Editing a Nanobody Against an ACT Domain Protein

An exposed β-strand poses a twofold chemical problem: its backbone needs precisely placed hydrogen-bond partners, while the apolar side chains around it need covering. The site considered here, on an amino acid-binding ACT domain-containing protein from Pseudomonadota, combined such a strand with a helix bearing both acidic and basic residues. All structures were modelled rather than measured, so every effect on binding should be read as a prediction.

The target sequence was: MYDLQFHLMNRPGTLAELGEAMGRAGVPFEGGGVFSNGDQAIAHFLFLDGEAAARAAAEAGIPVIAIRNPLIRRLKQGTPGQLGAISRALAEAGVNVLVQYSDHRNRLVLICDQEDVARRVTEEWSVGDDLPIEAQ

The starting nanobody was: EVQLVESGGGLVQPGGSLTLSCAASGSISSAFLMAWYRQAPGKKRELVAGILNSGNTGYADSVKGRFTISRDNAKNSVYLQMNSLRAEDTAVYYCAVIRVSNTKPGHWGQGTLVTVSS

Co-folded model of the target and the binder:
């Protein structure tokens, strides 16, 4: 999974141009968001195939600013306060969250300034920890 | 820390050719994307050509068939061959190296000016 950062002009049609470029290339979006900042918009989108996404952006002339491997976690669905809990664990470890959004599979997507620390202190929310239920 | 130095820009007539070079101070073999961007006066920076770690390439429609990106990992260098140049190609051209990094954006050089004028 790759997060690609794009800078778009904050005007009608620029998100459509990005979406159409990915559509022409057959590259699905797995999650993300767009947030305005003055006359620009900061876009983060999640892709399984980061190379295909970067190539599609190049073919559309859309600048790729950065490429990241985000940390993916799963909050307990239907339990209030889970984002607060995971965010508090990160803060107590001195980890800053730079980008946060959800993917299309209801997973929490995080980009942090200290990836190894963030991974360690958020292990209780790991998506790959499906242990068999025995007598527990 | 990787430094990027572009060269090969200059004045050329329409229909002419130029080769841009980008020398990196360190290894580029692990770069996810190596690319050429350009910015004309009063316009936003646009991605012109990219080469991925796999060797796959992508080109903006405005340059497809005229420009060719290549890399030489042994020389830590990226090239842009520009043929059939047009007045619209006049811009400062920047080389970029983008690695997978959660804290650092891509690296850009200082740029090299290409002027296409009769």
């Amino acid at each position: 999974m790759y997060d690609l950062q794009f800078h778009l002009m904050n005007r009608p049609g620029t998100l459509a141009e990005l979406g159409e470029a990915m559509g022409r290339a057959g590259v699905p979006f797995e999650g993300g968001g767009v947030f305005s900042n003055g006359d620009q918009a900061i876009a983060h989108f999640l892709f399984l195939d980061g190379e295909a996404a970067a190539r599609a952006a190049a073919e559309a002339g859309i600048p790729v600013i950065a490429i990241r491997n985000p940390l993916i976690r799963r909050l307990k669905q239907g339990t209030p306060g889970q984002l607060g809990a995971i965010s508090r664990a990160l803060a107590e470890a001195g980890v800053n969250v730079l980008v946060q959004y959800s993917d299309h599979r209801n997973r929490l997507v995080l980009i942090c300034d200290q990836e190894d620390v963030a991974r360690r202190v958020t292990e209780e929310w790991s998506v790959g920890d499906d242990l068999p239920i025995e007598a527990q | 820390e990787v430094q990027l130095v572009e060269s090969g820009g200059g004045l050329v007539q329409p229909g002419g050719s130029l080769t841009l070079s980008c020398a990196a101070s360190g290894s580029i073999s692990s770069a996810f994307l190596m690319a050429w961007y350009r910015q004309a006066p009063g316009k936003k920076r646009e991605l012109v050509a990219g080469i991925l770690n796999s060797g796959n390439t992508g080109y903006a429609d405005s340059v497809k068939g005229r420009f060719t990106i290549s890399r030489d990992n042994a020389k830590n260098s990226v090239y842009l061959q520009m043929n059939s140049l047009r007045a619209e190609d006049t811009a400062v051209y920047y080389c970029a190296v983008i690695r997978v990094s959660n804290t650092k954006p891509g690296h850009w050089g200082q740029g090299t000016l290409v002027t296409v004028s009769s």

Residues were numbered sequentially along each chain, without an antibody numbering scheme. The binder's CDR3 ran along target residues I65 to N69, CDR2 faced the target helix carrying E51 and R55, and framework residues covered the target loop from G61 to V64. Each round edited the best binder so far, called the baseline.

Round 1 made F32W in CDR1, where the phenylalanine rested against target Y2, G50, E51 and I67. The variant ranked far lower. It could not be placed reliably on the target, suggesting that the indole was too large for the space between helix and strand.

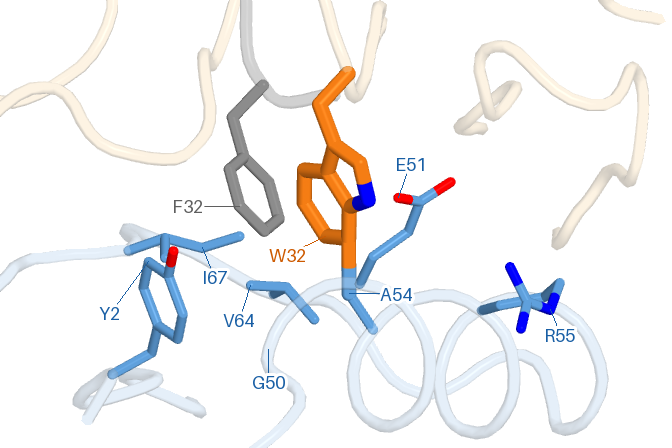
F32W near target Y2, G50, E51 and I67, with the old side chain gray, the new one orange and target residues blue. In every panel, a dashed line is a polar contact in that particular model; only those that persist from model to model count as bonds in the text.

Round 2 introduced K104E at a CDR3 lysine with no persistent target contact. The ranking was essentially unchanged, and the edit was not kept. The glutamate also found no steady partner, which probably explained why reversing the charge mattered so little.

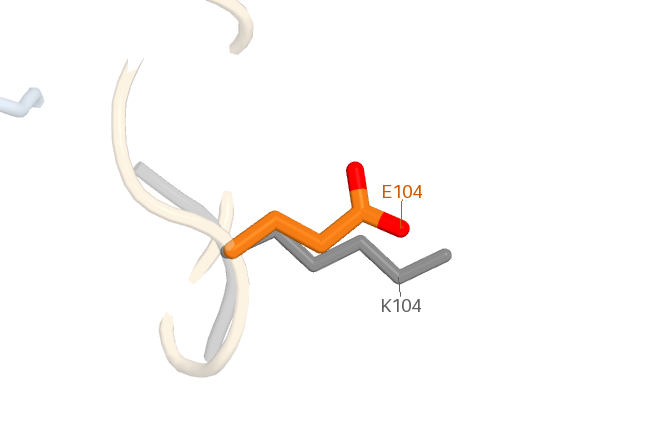
K104E, with no target residue near enough to draw.

In round 3, S101L replaced a CDR3 serine whose backbone hydrogen-bonded to that of target I67. The modelled interface deteriorated sharply. No dependable binding mode remained, perhaps because the bulkier side chain interfered with the close approach of the two backbones.

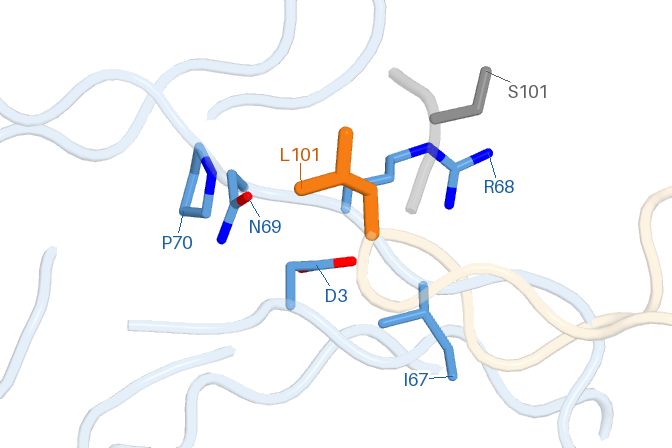
S101L overlaid on the earlier pose, near target I67, R68 and N69.

Round 4 combined S54Y+T57Y in CDR2. S54 hydrogen-bonded to target E51 through both side chain and backbone, while the backbone of T57 bonded to target R55. The pair was computed to be strongly unfavorable, leaving the binder's position uncertain. Crowding of the helix or loss of the serine's hydrogen bond could have been responsible.

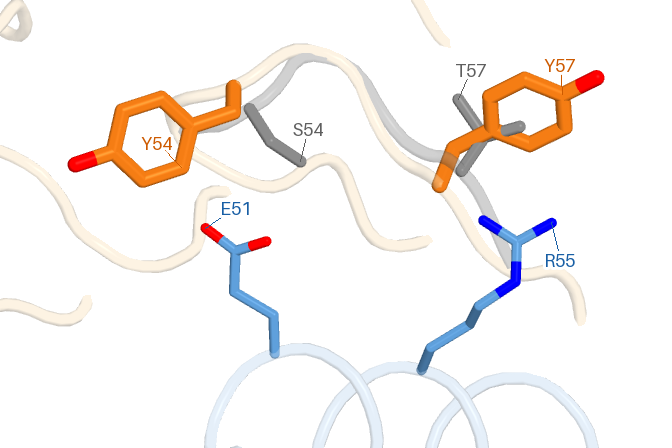
S54Y+T57Y beside target E51 and R55.

Round 5 applied L52N+N56Q, also in CDR2, where L52 lay against target E51 and N56 only grazed it. The result was far inferior by the score and gave no reliable complex. Losing the leucine's apolar surface was a plausible cause, although this round could not separate the edits.

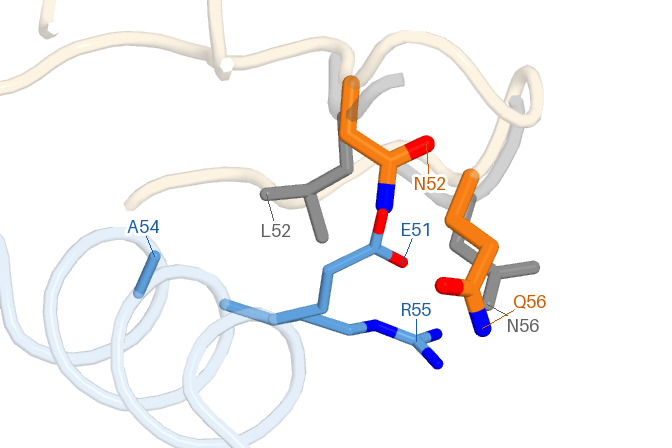
L52N+N56Q overlaid on the earlier pose, near target E51, A54 and R55.

Round 6 tested F32L+S101V, altering the ring that met target Y2, G50, E51 and I67 and the serine paired with target I67. The design ranked much lower, with no convincing placement. Leucine may have underfilled the ring's space, or the branched valine may have disturbed the backbone pairing.

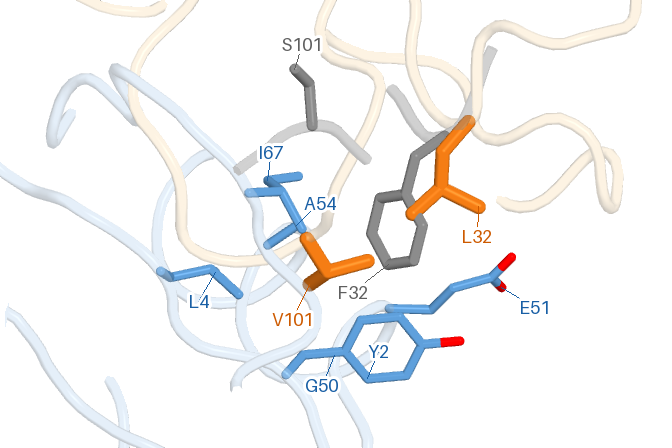
F32L+S101V overlaid on the earlier pose, near target Y2, G50, E51 and I67.

Round 7 brought Y59L+V100Q. In CDR2, Y59 brushed target A58 and E59, while V100 in CDR3 sat against target Y2, I67, R68 and N69. The modelled interface deteriorated severely, and no arrangement was predicted with confidence. A longer, polar residue may have suited the valine's site poorly, though losing the tyrosine could also have contributed.

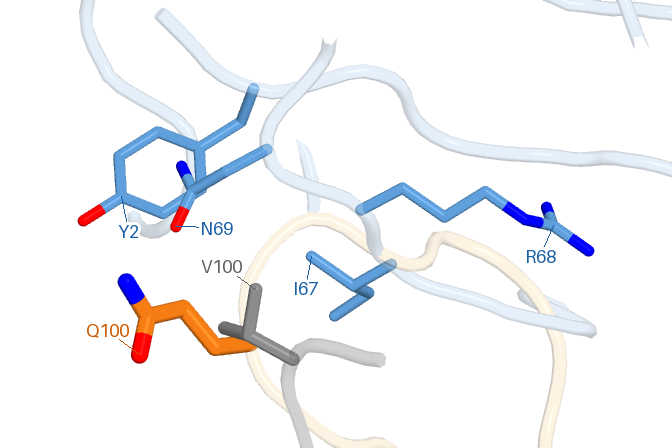
V100Q overlaid on the earlier pose, near target Y2, I67, R68 and N69.

In round 8, G106W changed a CDR3 glycine that shared a backbone hydrogen bond with target I65. This was computed to be highly unfavorable. The binder had no well-defined position, probably because an indole could not fit where the chains ran so close together.

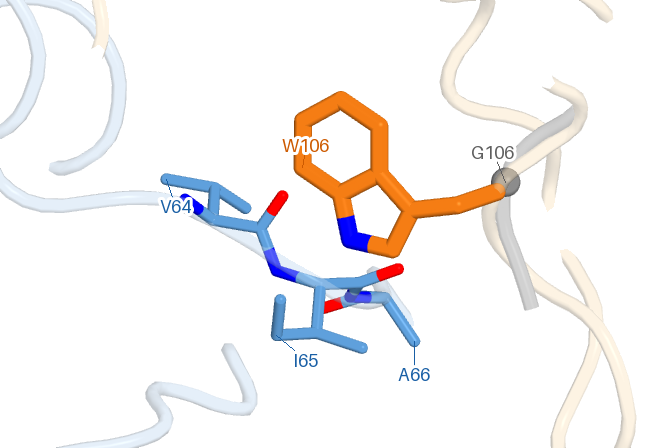
G106W overlaid on the earlier pose, near target V64, I65 and A66.

Round 9 paired F32L+L52E. Both original residues touched target E51, and F32 also reached target Y2, G50 and I67. The variant ranked far below the baseline, still the starting design, and could not be reliably positioned. Repulsion between the new glutamate and target E51 may have compounded the loss of the ring.

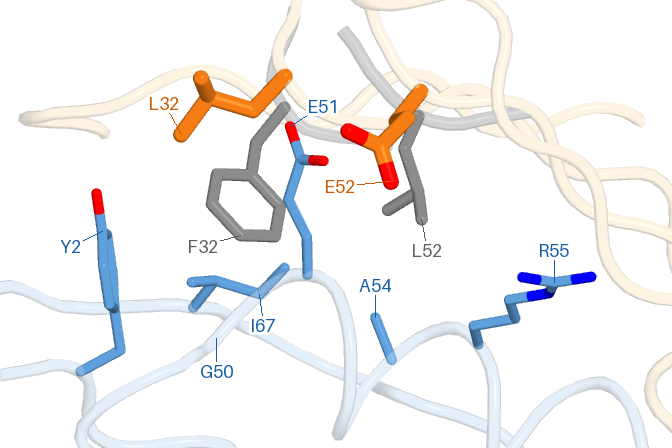
F32L+L52E overlaid on the earlier pose, near target Y2, E51, R55 and I67.

Round 10 made N53K at a CDR2 asparagine in marginal contact with target E51. The modelled interface improved, and N53K entered the baseline. The lysine likewise only skimmed E51, so direct contacts did not explain the gain, although longer-range attraction to the carboxylate was possible.

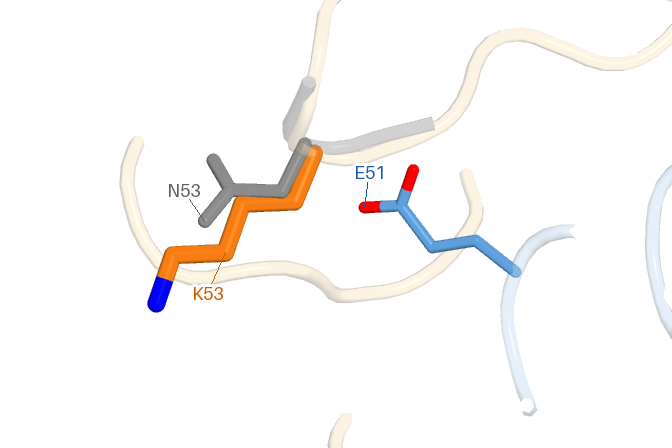
N53K beside target E51.

Round 11 examined L52N alone, at a leucine that now leaned on both E51 and R55 of the target. The design was greatly inferior by the score and lacked a trustworthy pose. This edit was therefore sufficient for a large loss, probably because a polar amide could not replace leucine against the aliphatic parts of those charged side chains.

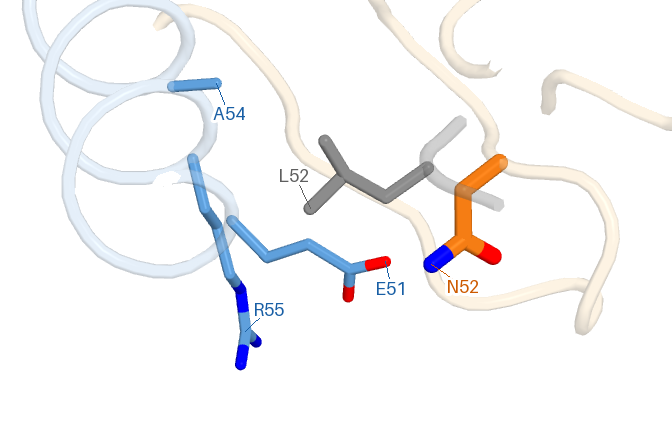
L52N overlaid on the earlier pose, near target E51, A54 and R55.

Round 12 introduced S101D+G106A at the residues paired with the backbones of target I67 and I65, respectively. It ranked lower. Both hydrogen bonds survived and binder V100 gained contact with target Y2, but binder L47 lost target P63 and the backbone of binder N102 lost its bond to target R68. The pairing thus appeared to accommodate these modest side chains, at some cost elsewhere.

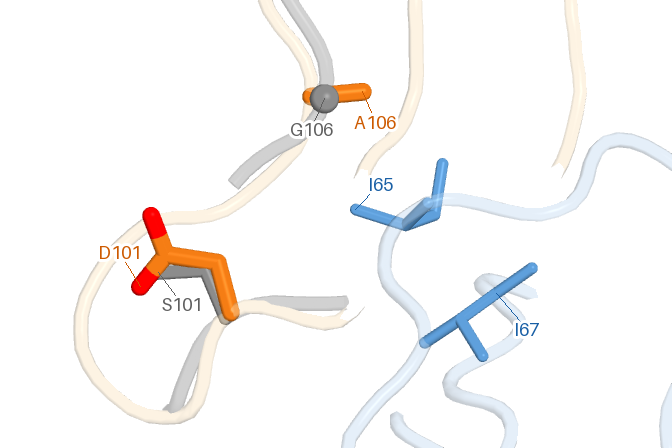
S101D+G106A beside target I65 and I67.

Round 13 combined K104E+P105L in CDR3. The lysine had no stable partner, and the proline lightly touched target I65 and A66. The pair was computed to be favorable, and both edits were carried forward. The backbones of binder E104 and S101 now bonded to target R68, while L105 grazed target Q5, I65, A66 and R68. Binder N102 gained a bond to the backbone of target C112, and V100 exchanged target I67 for Y2. Because K104E alone had been neutral, removing the proline may have let the loop settle differently, but P105L was not tested separately.

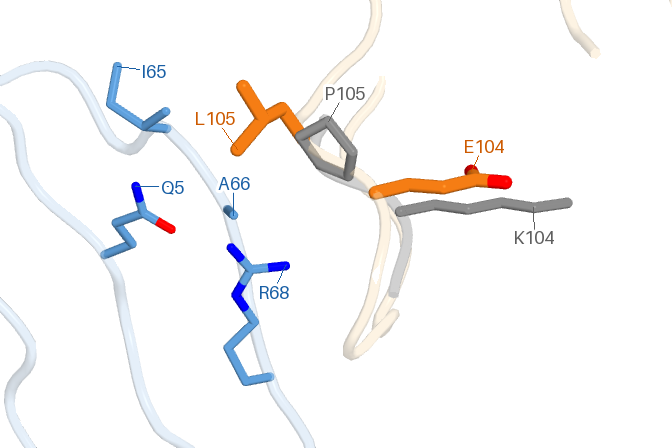
K104E+P105L near target Q5, I65, A66 and R68.

In round 14, L52F+I98L changed the leucine lying on target E51 and R55 and a CDR3 isoleucine covering target V64, A66 and I67. The modelled interface deteriorated. F52 additionally reached target A54, but L98 lost target A66, and binder L33 and L47 lost packing against the target loop. New hydrogen bonds from binder N56 and N102 to target E51 and E115, and a salt bridge from binder K64 to target E59, apparently did not compensate.

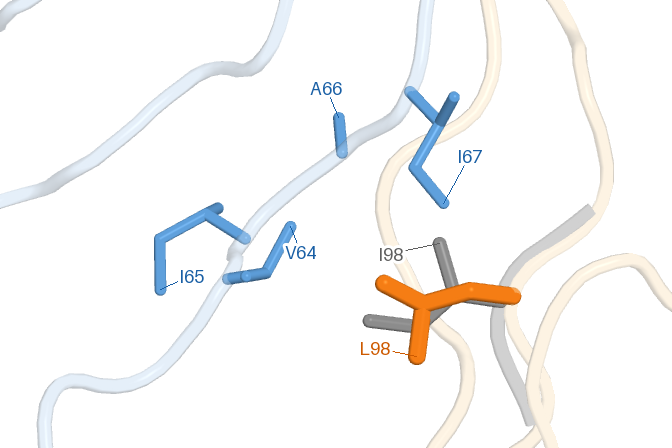
I98L beside target V64, I65, A66 and I67.

Round 15 tested S54K+S101D. S54 hydrogen-bonded to target E51, and the S101 backbone to target I67 and R68. The variant ranked far lower, with no credible docking. Since D101 had retained a pose in round 12, suspicion fell on the lysine, whose charge may not have replaced the serine's short hydrogen bond, though the backgrounds differed.

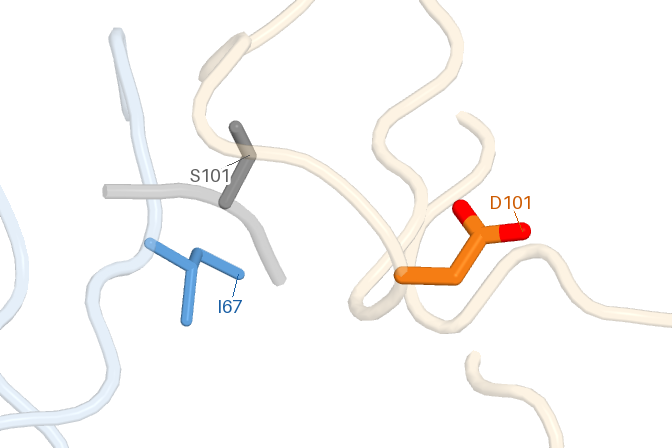
S101D overlaid on the earlier pose, beside target I67.

Round 16 applied K53N+R99E, reverting the lysine near target E51 and changing a CDR3 arginine that scarcely met target I67. The result was much inferior by the score. Both positions remained peripheral, but CDR3 lost the bonds from S101 to target R68 and from N102 to target C112, while gaining contacts with target I65, I67 and E115. Both edits made the binder more negative, which may have been unfavorable near an acidic site.

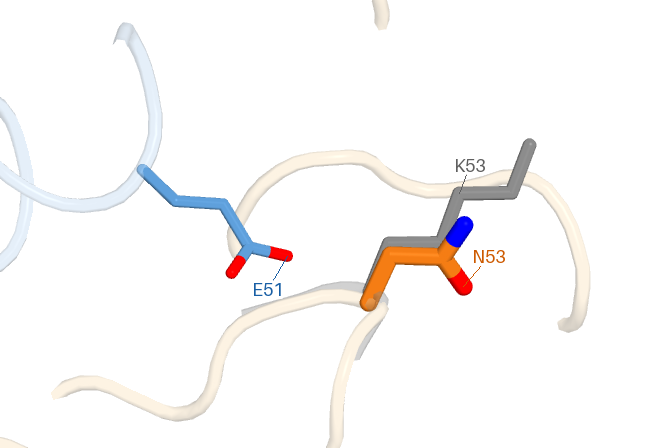
K53N beside target E51.

Round 17 made M34T at a CDR1 methionine without lasting target contact. The design ranked higher and became the baseline. T34 made no steady contact either, yet the backbone of binder K53 now bonded to target E51, and binder N102 nestled against target N69 and E115, while L47 lost target P63. This position usually points into the nanobody core, so the smaller residue may have shifted the loops indirectly.

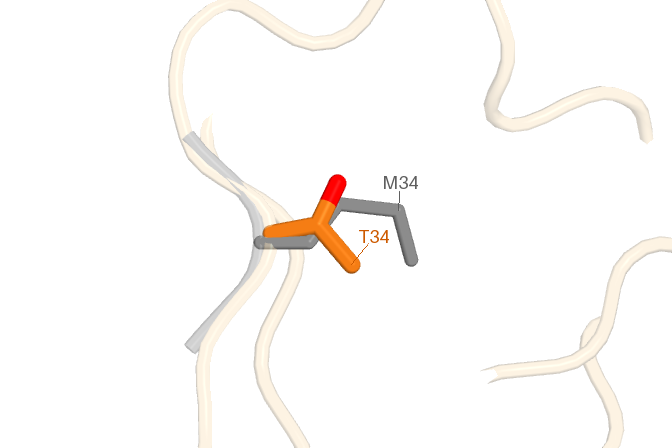
M34T, with no target residue near enough to draw.

The best design overall carried M34T+N53K+K104E+P105L. It ranked far above the start, and its interface was predicted with confidence.

Its sequence was: EVQLVESGGGLVQPGGSLTLSCAASGSISSAFLTAWYRQAPGKKRELVAGILKSGNTGYADSVKGRFTISRDNAKNSVYLQMNSLRAEDTAVYYCAVIRVSNTELGHWGQGTLVTVSS

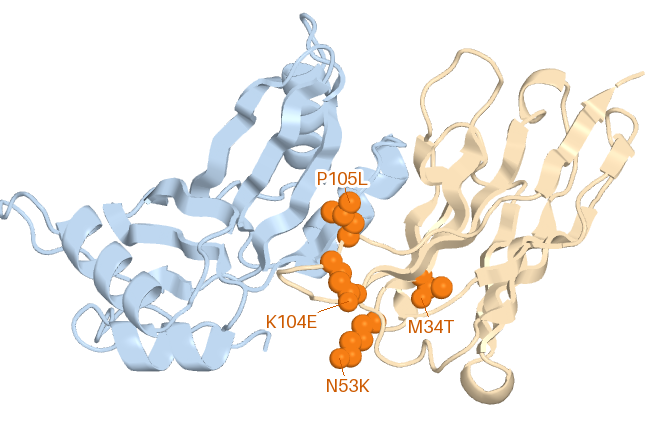
The whole final complex, with the target pale blue, the binder pale orange and side chains that differ from the start as orange spheres.

For this target, the predictions favored a binder whose CDR3 backbone paired with target I67 and I65 through small residues, S101 and G106, with N102 supplying hydrogen bonds to target N69, C112 and E115. Apolar side chains surrounded this pairing: phenylalanine at binder position 32, leucine at 52, and the branched I98 and V100, although the latter two were edited only in combinations. Binder L33, Y37, L47 and W108 covered the target loop and adjoining strand but, like N102, were never varied. Near target E51, the preferred binder had serine at 54 and lysine at 53.

The predictions disfavored added bulk at binder positions 32, 101 and 106 and a polar residue at 52. Less certainly, they also disfavored large residues at 54 and loss of positive charge at 53 and 99. The predicted gains came from leaving the central contact residues intact and editing positions that initially had little or no contact, giving T34, K53 and the E104 and L105 pair.